Trying changes in a nanobody against a coiled coil protein

The target is a coiled coil domain-containing protein from Gammaproteobacteria, and the binder is a nanobody whose three variable loops are called CDR1, CDR2 and CDR3.

Target sequence, possibly one domain of the protein: MSKSRDQMVAAIKAQLDETNEMLDDLEKKASKASSDAQAKYEEQIAKLQKQSEEVQTKLTEMAKAGEESWRELLAEAEKMRDAFIHSINYFRSQL

Starting nanobody, the first baseline: QVQLVESGGGVVQTGDSLMLSCTVSGHVSSTSYMGWFRQTPRKQREFVAAISRSGRITIYGNSVKGRFTVSRDNAKNMVYLRMNSLKPEDTAVYFCAVIRLIYDPDDALENVKYWGQGTQVTVSS

This is the structural model for those sequences.
């Protein structure tokens, strides 16, 4: 059981690391945008940064959870991860 | 090409406070943490504290929780470690670090991307 939790936490963390690299690339591209577009891009990037932190917080909760509750936290973490990845891909399509 | 330069180390007495500073230059990902480690001779570097770019998430090692505070000023590209109620056991070289996303202090060392050169803190009894 704790091995399964640790495996799921590690898998989500690996996906977040990859997705955060995509966010870093988007931040670099946005910094080169025209001044008219930069305010919009900065707002969108701030939302993505918050989403990344929310998944990080959920992973921490899941890693510390007991046998009774970590699977519920897993479902929440997976949903938040998927939303973050979707948001990243949508923003990439707009550049 | 990220550079981390620590300052503020020195010799102090038991019970004193000290603040360390870290100047950050170069590009650091917004999802990276900035943090502090410390090391005594012949031991692995010990995680001390980390803070997210937003400042909303802070993580502390158990040995310093309640005594040390990590903070940052993004406008100045500075990261700080305020150390209160210092003990001889806090004597170490303190390193500023850029740390990838972490969820557990035990994973912090393996997620360090960049290290500073370190600053010595010596706490006399």
């Amino acid at each position: 059981m704790s091995k399964s939790r640790d495996q799921m936490v590690a898998a989500i963390k690996a996906q977040l690391d990859e997705t955060n690299e995509m966010l870093d690339d988007l931040e670099k591209k946005a910094s080169k945008a025209s001044s008219d577009a930069q305010a919009k891009y900065e707002e969108q990037i701030a939302k993505l940064q918050k989403q990344s932190e929310e998944v990080q917080t959920k992973l921490t909760e899941m890693a510390k959870a007991g046998e009774e509750s970590w699977r519920e936290l897993l479902a929440e973490a997976e949903k938040m991860r998927d939303a973050f990845i979707h948001s990243i891909n949508y923003f990439r399509s707009q550049l | 090409q990220v550079q981390l330069v620590e300052s503020g180390g020195g010799v102090v007495q038991t019970g004193d406070s000290l603040m360390l500073s870290c100047t950050v230059s170069g590009h650091v990902s917004s999802t990276s943490y900035m943090g502090w480690f410390r090391q005594t001779p012949r031991k692995q570097r010990e995680f001390v504290a980390a803070i997210s770019r937003s400042g909303r998430i802070t993580i502390y090692g158990n040995s310093v929780k309640g005594r040390f505070t990590v903070s940052r000023d993004n406008a100045k590209n500075m990261v700080y470690l305020r150390m209160n109620s210092l003990k001889p056991e806090d004597t170490a070289v303190y390193f500023c670090a850029v740390i990838r996303l972490i969820y557990d202090p035990d994973d912090a060392l393996e997620n360090v991307k960049y290290w500073g050169q370190g600053t010595q803190v010596t706490v006399s009894s």

Residues are numbered sequentially along each chain as shown. Every structure and every binding outcome here is computed by a model; none has been measured in a laboratory.

Can you tell whether the Tyr33Leu mutant is better, worse or the same as the baseline for binding the target? The same, by prediction, so the baseline stays as it is. Tyr33 is in CDR1, where it hydrogen bonds to the target's Gln56 and lies against it. Leu33 has no polar group to offer and makes only slight contact with Gln56. Some contacts by the binder's His27, Arg100 and Leu101 also disappear. Since the predicted outcome hardly moves, the tyrosine's hydrogen bond probably contributes little here.

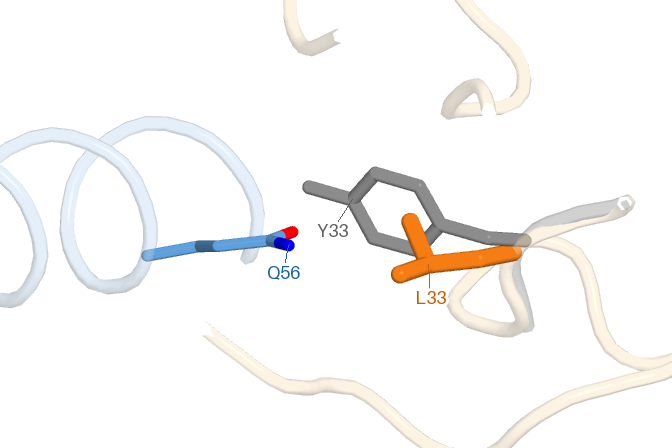
Tyr33Leu beside the target's Gln56, with the old side chain in gray, the new one in orange and the target residue in blue. Dashes in these pictures mark polar contacts in a single prediction; the discussion ignores those that don't recur across predictions.

Would the His27Lys/Leu101Trp mutant outcompete the baseline for the target? No, it would plausibly lose, and the baseline is kept. His27, in CDR1, hydrogen bonds to the target's Asp24 and also rests against Lys28. Leu101, in CDR3, touches the target's Lys13, Leu16 and Gln56, while its backbone hydrogen bonds to Lys13. The model finds no dependable placement for the mutant, so its new contacts can't be read. Tryptophan may be too bulky for the space leucine fills, but the two changes came together and either could be responsible.

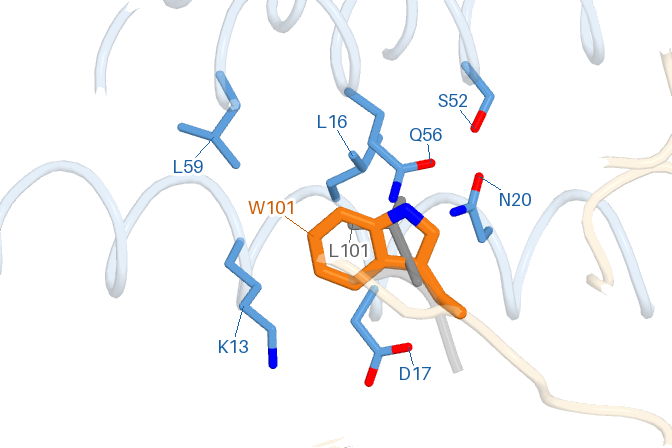
Leu101Trp, with target residues including Lys13, Leu16, Asn20 and Gln56.

What is the likely effect of Tyr33Gly/Tyr103Asp? Likely a large loss in binding, so neither change is carried forward. In the baseline, the CDR3 residue Tyr103 spreads over the target's Val9, Lys13, Leu59, Thr60 and Ala63, while Tyr33 reaches Gln56. The mutant's pose is too uncertain to show what replaces these contacts. A likely reason is that the pair removes two large aromatic side chains at once, leaving a small charged group where Tyr103 had covered a partly greasy patch. The shares of the two changes can't be separated.

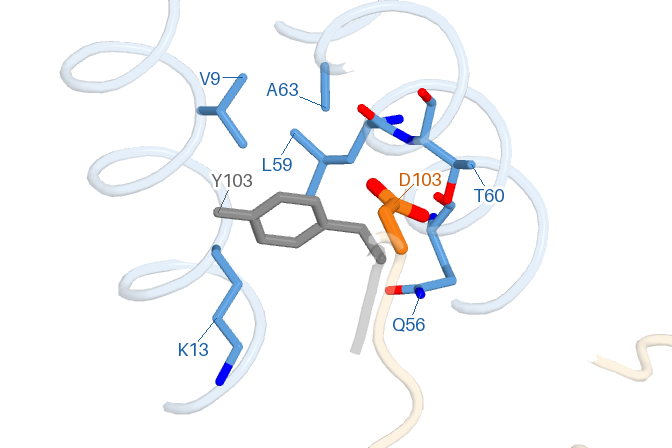
Tyr103Asp laid onto the earlier design's pose, with the target's Val9, Lys13, Gln56, Leu59, Thr60 and Ala63.

How does the Arg56Asp/Leu101Trp mutant bind the target compared with the baseline? More weakly, the model predicts, and the baseline stands. Arg56, in CDR2, only grazes the target's Lys50 and Glu53 at this stage, whereas Leu101 is well engaged in CDR3. Aspartate reverses the charge at position 56, which could set it against Glu53, and tryptophan again brings much more bulk to position 101. Without a trustworthy pose, neither idea can be checked, nor can the blame be divided.

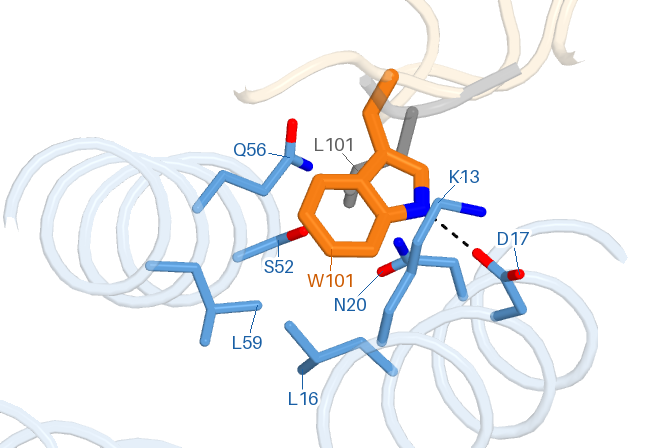
Leu101Trp, with target residues including Lys13, Asp17, Asn20 and Gln56.

How does the Tyr103Arg mutant compare with the baseline in its affinity for the target? It is predicted to fall short, and Tyr103 remains. This change stands alone, so the loss belongs to position 103. The tyrosine covers Val9, Lys13, Leu59, Thr60 and Ala63 on the target. Arginine is long enough to reach but gives up the aromatic ring, and its positive charge is probably unwelcome near Lys13. The mutant's own contacts remain unclear.

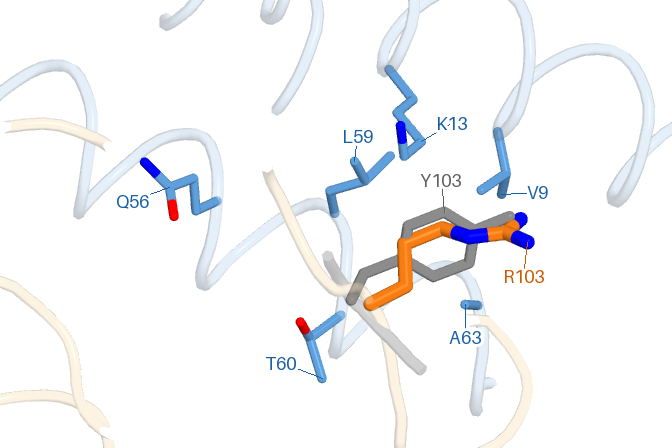
Tyr103Arg, with the target's Val9, Lys13, Gln56, Leu59, Thr60 and Ala63.

With Ile102Gly/Asp107Glu in place, would the binder hold onto the target more firmly? No, less firmly, according to the model, and the baseline is unchanged. Both residues are in CDR3. Ile102 has a light contact with the target's Gln56, and Asp107 has no lasting contact at all. Such modest contacts don't explain the loss, and no reliable pose fills the gap. Glycine could loosen the loop, but that is only an inference, and the glutamate can't be ruled out.

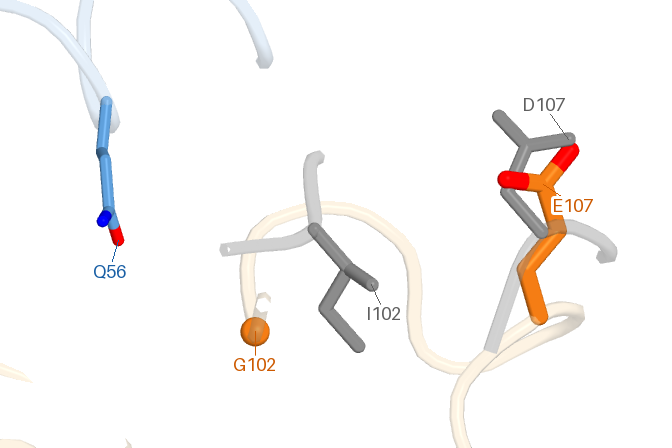
Ile102Gly/Asp107Glu, with the target's Gln56.

Is the Ser29Lys/Ile102His mutant better, worse or the same as the baseline? Worse, by prediction, so both original residues stay. Ser29, in CDR1, sits against the target's Asp24, and Ile102 lightly meets Gln56. On charge alone, lysine might be expected to suit Asp24, yet the pair is not favored. The model offers no secure view of the new contacts, so the reason remains open.

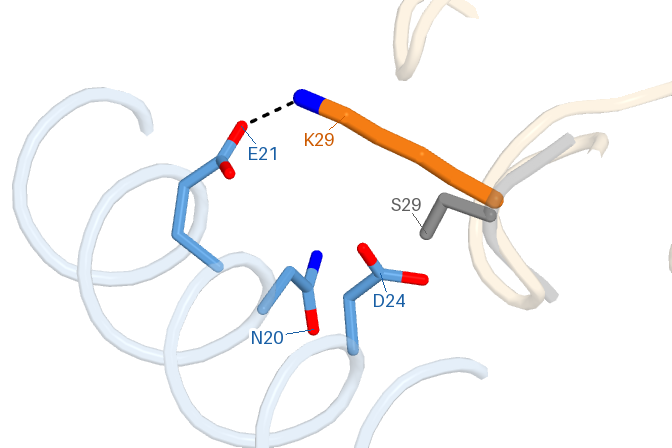
Ser29Lys, with the target's Asn20, Glu21 and Asp24.

Would the Leu101Thr mutant outcompete the baseline? Yes, plausibly it would, and it becomes the new baseline. Leu101 had contacts with the target's Lys13, Leu16 and Gln56. Thr101 keeps the backbone hydrogen bond to Lys13 and the contacts with Leu16 and Gln56, gives up its packing against Lys13, and gains a hydrogen bond to Asn20. A smaller, polar side chain probably suits these mixed surroundings better than a purely greasy one.

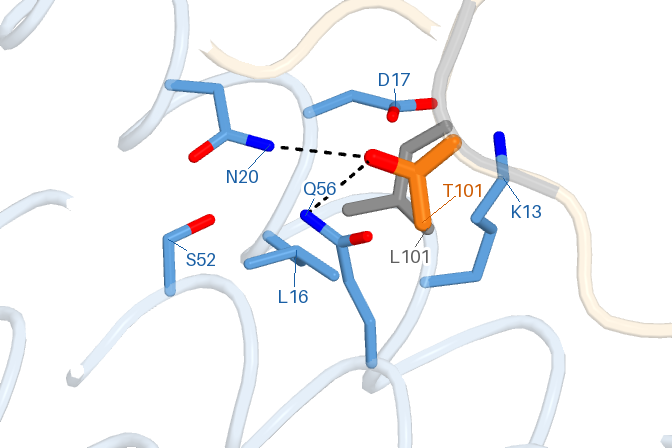
Leu101Thr, with target residues including Lys13, Leu16, Asn20 and Gln56.

What is the likely effect of Tyr33Ser/Tyr103Ser on this new baseline? Likely a large loss in binding, and both tyrosines are retained. Tyr33 hydrogen bonds to the target's Gln56, and Tyr103 still covers the patch from Val9 to Ala63. Serine is polar but far smaller than tyrosine, so much of that coverage is probably lost. The pose isn't firm enough to confirm it, and the double change doesn't say how much each position matters.

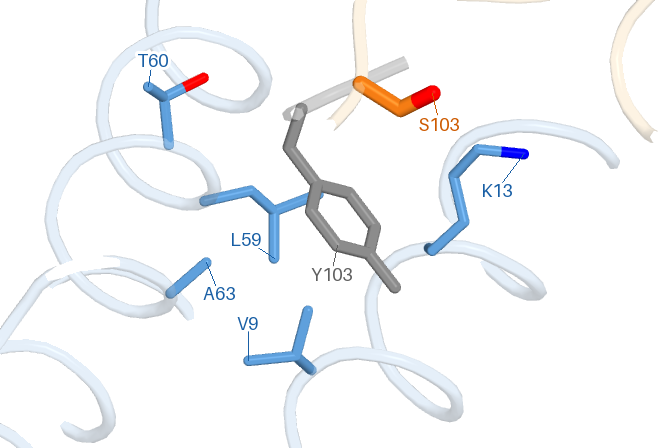
Tyr103Ser laid onto the earlier design's pose, with the target's Val9, Lys13, Leu59, Thr60 and Ala63.

How does the Arg53Tyr/Arg56Asp mutant bind compared with the baseline? More weakly, in the model's estimate, so it is not carried forward. Both positions are in CDR2. Arg53 hydrogen bonds to the target's Gln49, and Tyr53 replaces that bond with packing. Arg56 forms a salt bridge with Glu53, whereas Asp56 pairs with Lys50 but lies near the like-charged Glu53. That repulsion may offset the new salt bridge. The binder's His27 also loses its packing against Asp24, and the two changes remain entangled.

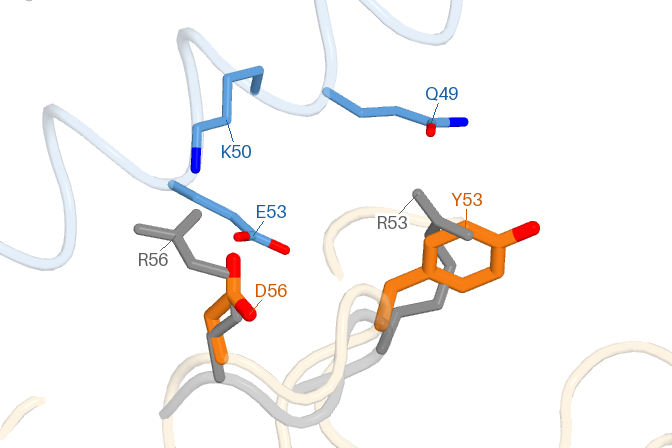
Arg56Asp/Arg53Tyr, with the target's Gln49, Lys50 and Glu53.

How does the Arg53Trp/Ile57Tyr mutant compare with the baseline in affinity? It is predicted to fall short, and the baseline holds. Trp53 makes only passing contact with the target's Gln49 and Glu53, where Arg53 had a hydrogen bond to Gln49. Ile57, also in CDR2, lies against Glu53, while Tyr57 shifts to Thr57 of the target. His27 again loses its packing on Asp24. Extra aromatic bulk doesn't seem to repay the lost polar contact, though the pair can't show which change costs more.

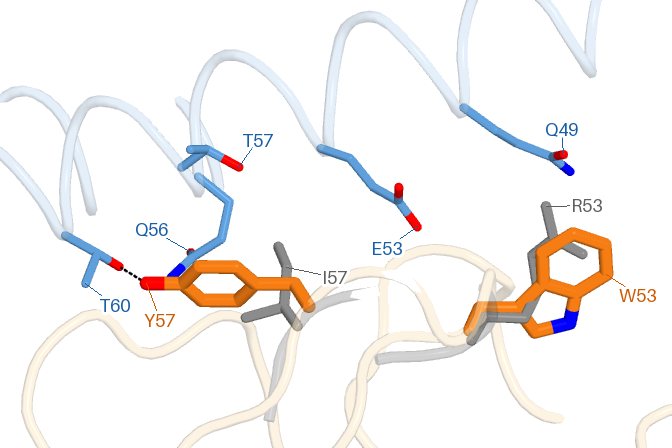
Ile57Tyr/Arg53Trp, with the target's Gln49, Glu53, Gln56, Thr57 and Thr60.

Now that residue 101 is threonine, would Tyr33Leu make the binder hold more firmly? Yes, more firmly, the model predicts, and Leu33 joins the baseline. As before, the hydrogen bond to the target's Gln56 gives way to a slight touch. This time the binder's Arg56 gains packing against Glu53, while Tyr103 loses its contact with Thr60. The same change made no real difference in the starting design, so its value seems to depend on the surrounding residues. The contacts don't fully explain why.

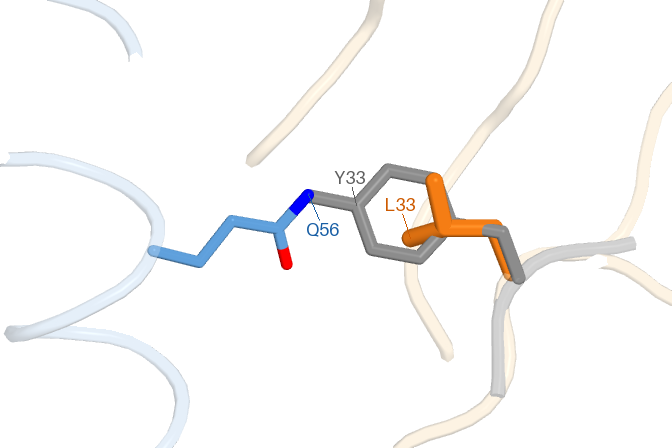
Tyr33Leu, with the target's Gln56.

Is the Arg56Leu mutant better, worse or the same as this baseline? Worse, by prediction, so Arg56 stays. Arg56 both lies against the target's Glu53 and forms a salt bridge with it. Leu56 keeps the packing but has no charge to pair with Glu53, and the binder's Ser52 also loses its hydrogen bond to that residue. As a lone change, it suggests that the arginine's positive charge is useful here.

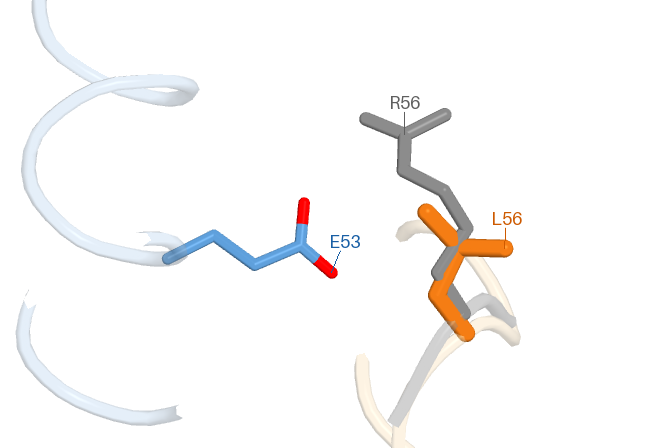
Arg56Leu, with the target's Glu53.

Would the Thr31Lys/Ile59Thr mutant outcompete the baseline? No, plausibly it would lose by a wide margin, and neither change is kept. Thr31, in CDR1, packs against the target's Asn20, and Ile59, in CDR2, lightly touches Gln56. Lysine is longer than threonine and charged, so it may not fit where the smaller residue does. With no dependable pose and two changes at once, that remains a tentative reading.

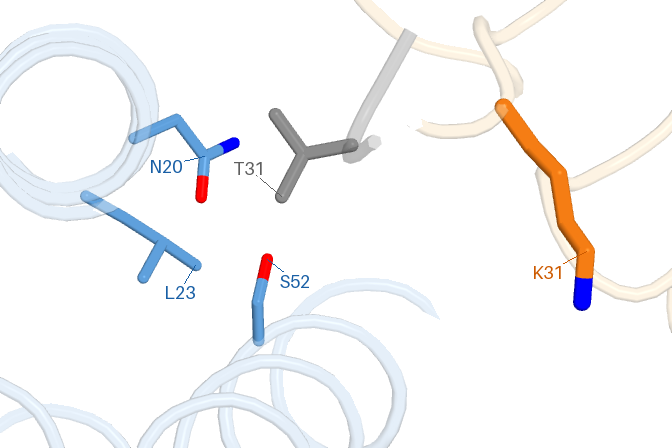
Thr31Lys laid onto the earlier design's pose, with the target's Asn20, Leu23 and Ser52.

What is the likely effect of Ser52Asn/Asn111Asp? Likely a gain in binding, and both changes enter the baseline. In CDR2, Asn52 keeps the hydrogen bond that Ser52 made to the target's Glu53. In CDR3, Asn111 had a hydrogen bond to Lys13, which Asp111 replaces with a salt bridge, although it also sits near the like-charged Asp17. The opposite charge facing Lys13 is a plausible source of the gain. Still, contacts shift elsewhere too: Thr101 now hydrogen bonds to Lys13 rather than Asn20, and neither change was tested alone.

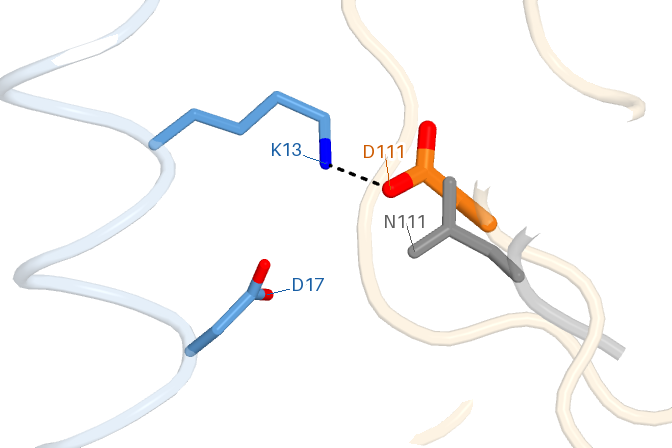
Asn111Asp, with the target's Lys13 and Asp17.

How does the Thr101Ser/Ile102Thr mutant bind compared with the baseline? More tightly, by prediction, and it becomes the baseline. Ser101 keeps side-chain hydrogen bonds to the target's Lys13 and Asp17, while its backbone now bonds to Gln56 instead of Lys13. Thr102 makes only light contact with Lys13 and Gln56, where the backbone of Ile102 had bonded to Gln56. The whole pose shifts: Tyr103 gains contacts with Gln56, Thr57 and Thr60, while Asn52 and Ser54 lose their hydrogen bonds to Glu53. The better placement of Tyr103 may outweigh those losses, but the credit is shared.

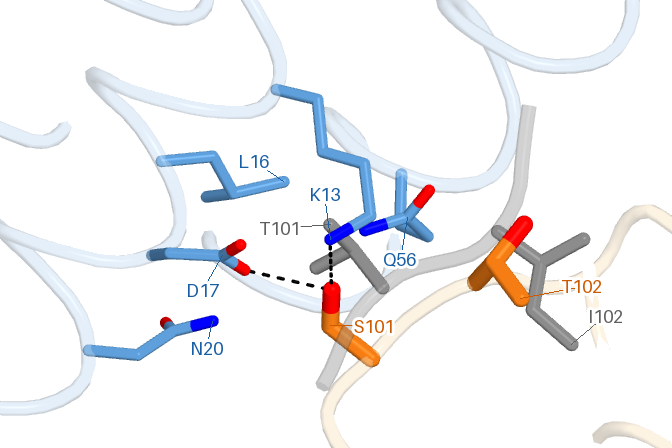
Thr101Ser/Ile102Thr, with the target's Lys13, Leu16, Asp17, Asn20 and Gln56.

How does the Ser29Gly mutant compare with this baseline in affinity? It is predicted to fall far short, so Ser29 remains. Both residues only skim the target's Asp24, yet contacts change widely. Ser30 and Thr31 gain hydrogen bonds to Glu27 and Asn20, and Lys113 gains a salt bridge with Glu21. Against that, His27 loses packing on Asp24, Arg56 loses packing on Glu53, and Asp104 loses its salt bridge with Lys64. Glycine's flexibility may disturb the loop, but the contact changes alone don't account for so large a drop.

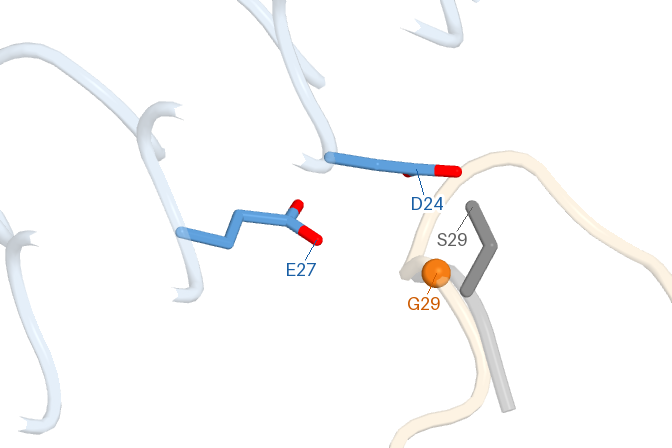
Ser29Gly, with the target's Asp24 and Glu27.

The best design overall is therefore the one with Ser101 and Thr102. Relative to the starting nanobody it carries Tyr33Leu/Ser52Asn/Leu101Ser/Ile102Thr/Asn111Asp. It is predicted to bind far better than the start, with a confidently modelled interface.

Final nanobody: QVQLVESGGGVVQTGDSLMLSCTVSGHVSSTSLMGWFRQTPRKQREFVAAINRSGRITIYGNSVKGRFTVSRDNAKNMVYLRMNSLKPEDTAVYFCAVIRSTYDPDDALEDVKYWGQGTQVTVSS

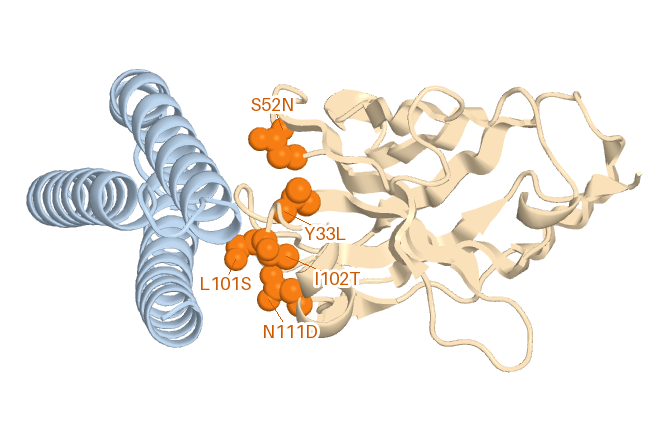
The whole final complex, with the target in pale blue, the binder in pale orange and the side chains that differ from the start as orange spheres.

What does this target want from a binder? It presents a helical surface rich in charged and polar residues, and the predictions favor a binder that answers them in kind. At position 101, a small hydroxyl side chain, threonine or serine, suits the neighborhood of Lys13 and Asp17; tryptophan fared worse there both times, though always with a partner change. At 103, keep the aromatic tyrosine: arginine alone is predicted to hurt, and aspartate and serine came with large losses when Tyr33 changed too. At 56, keep a positive charge facing Glu53, since leucine alone is worse and aspartate fails in both pairs. At 111, a negative charge facing Lys13 looks favorable, although it arrived together with Ser52Asn.

Position 33 is more forgiving. Leucine is neutral or helpful there depending on the background, while glycine and serine were tried only alongside losses at 103. Small residues are the safer choice at 29 and 31, but not glycine at 29. In the final model, His27 meets Asp24, Ser30 bonds to Glu27 and Gln49, and Asp104 and Asp106 pair with Lys64; these look worth preserving, though the last three were never varied. What to avoid, then, is bulk at 101, loss of the ring at 103 and loss of the positive charge at 56.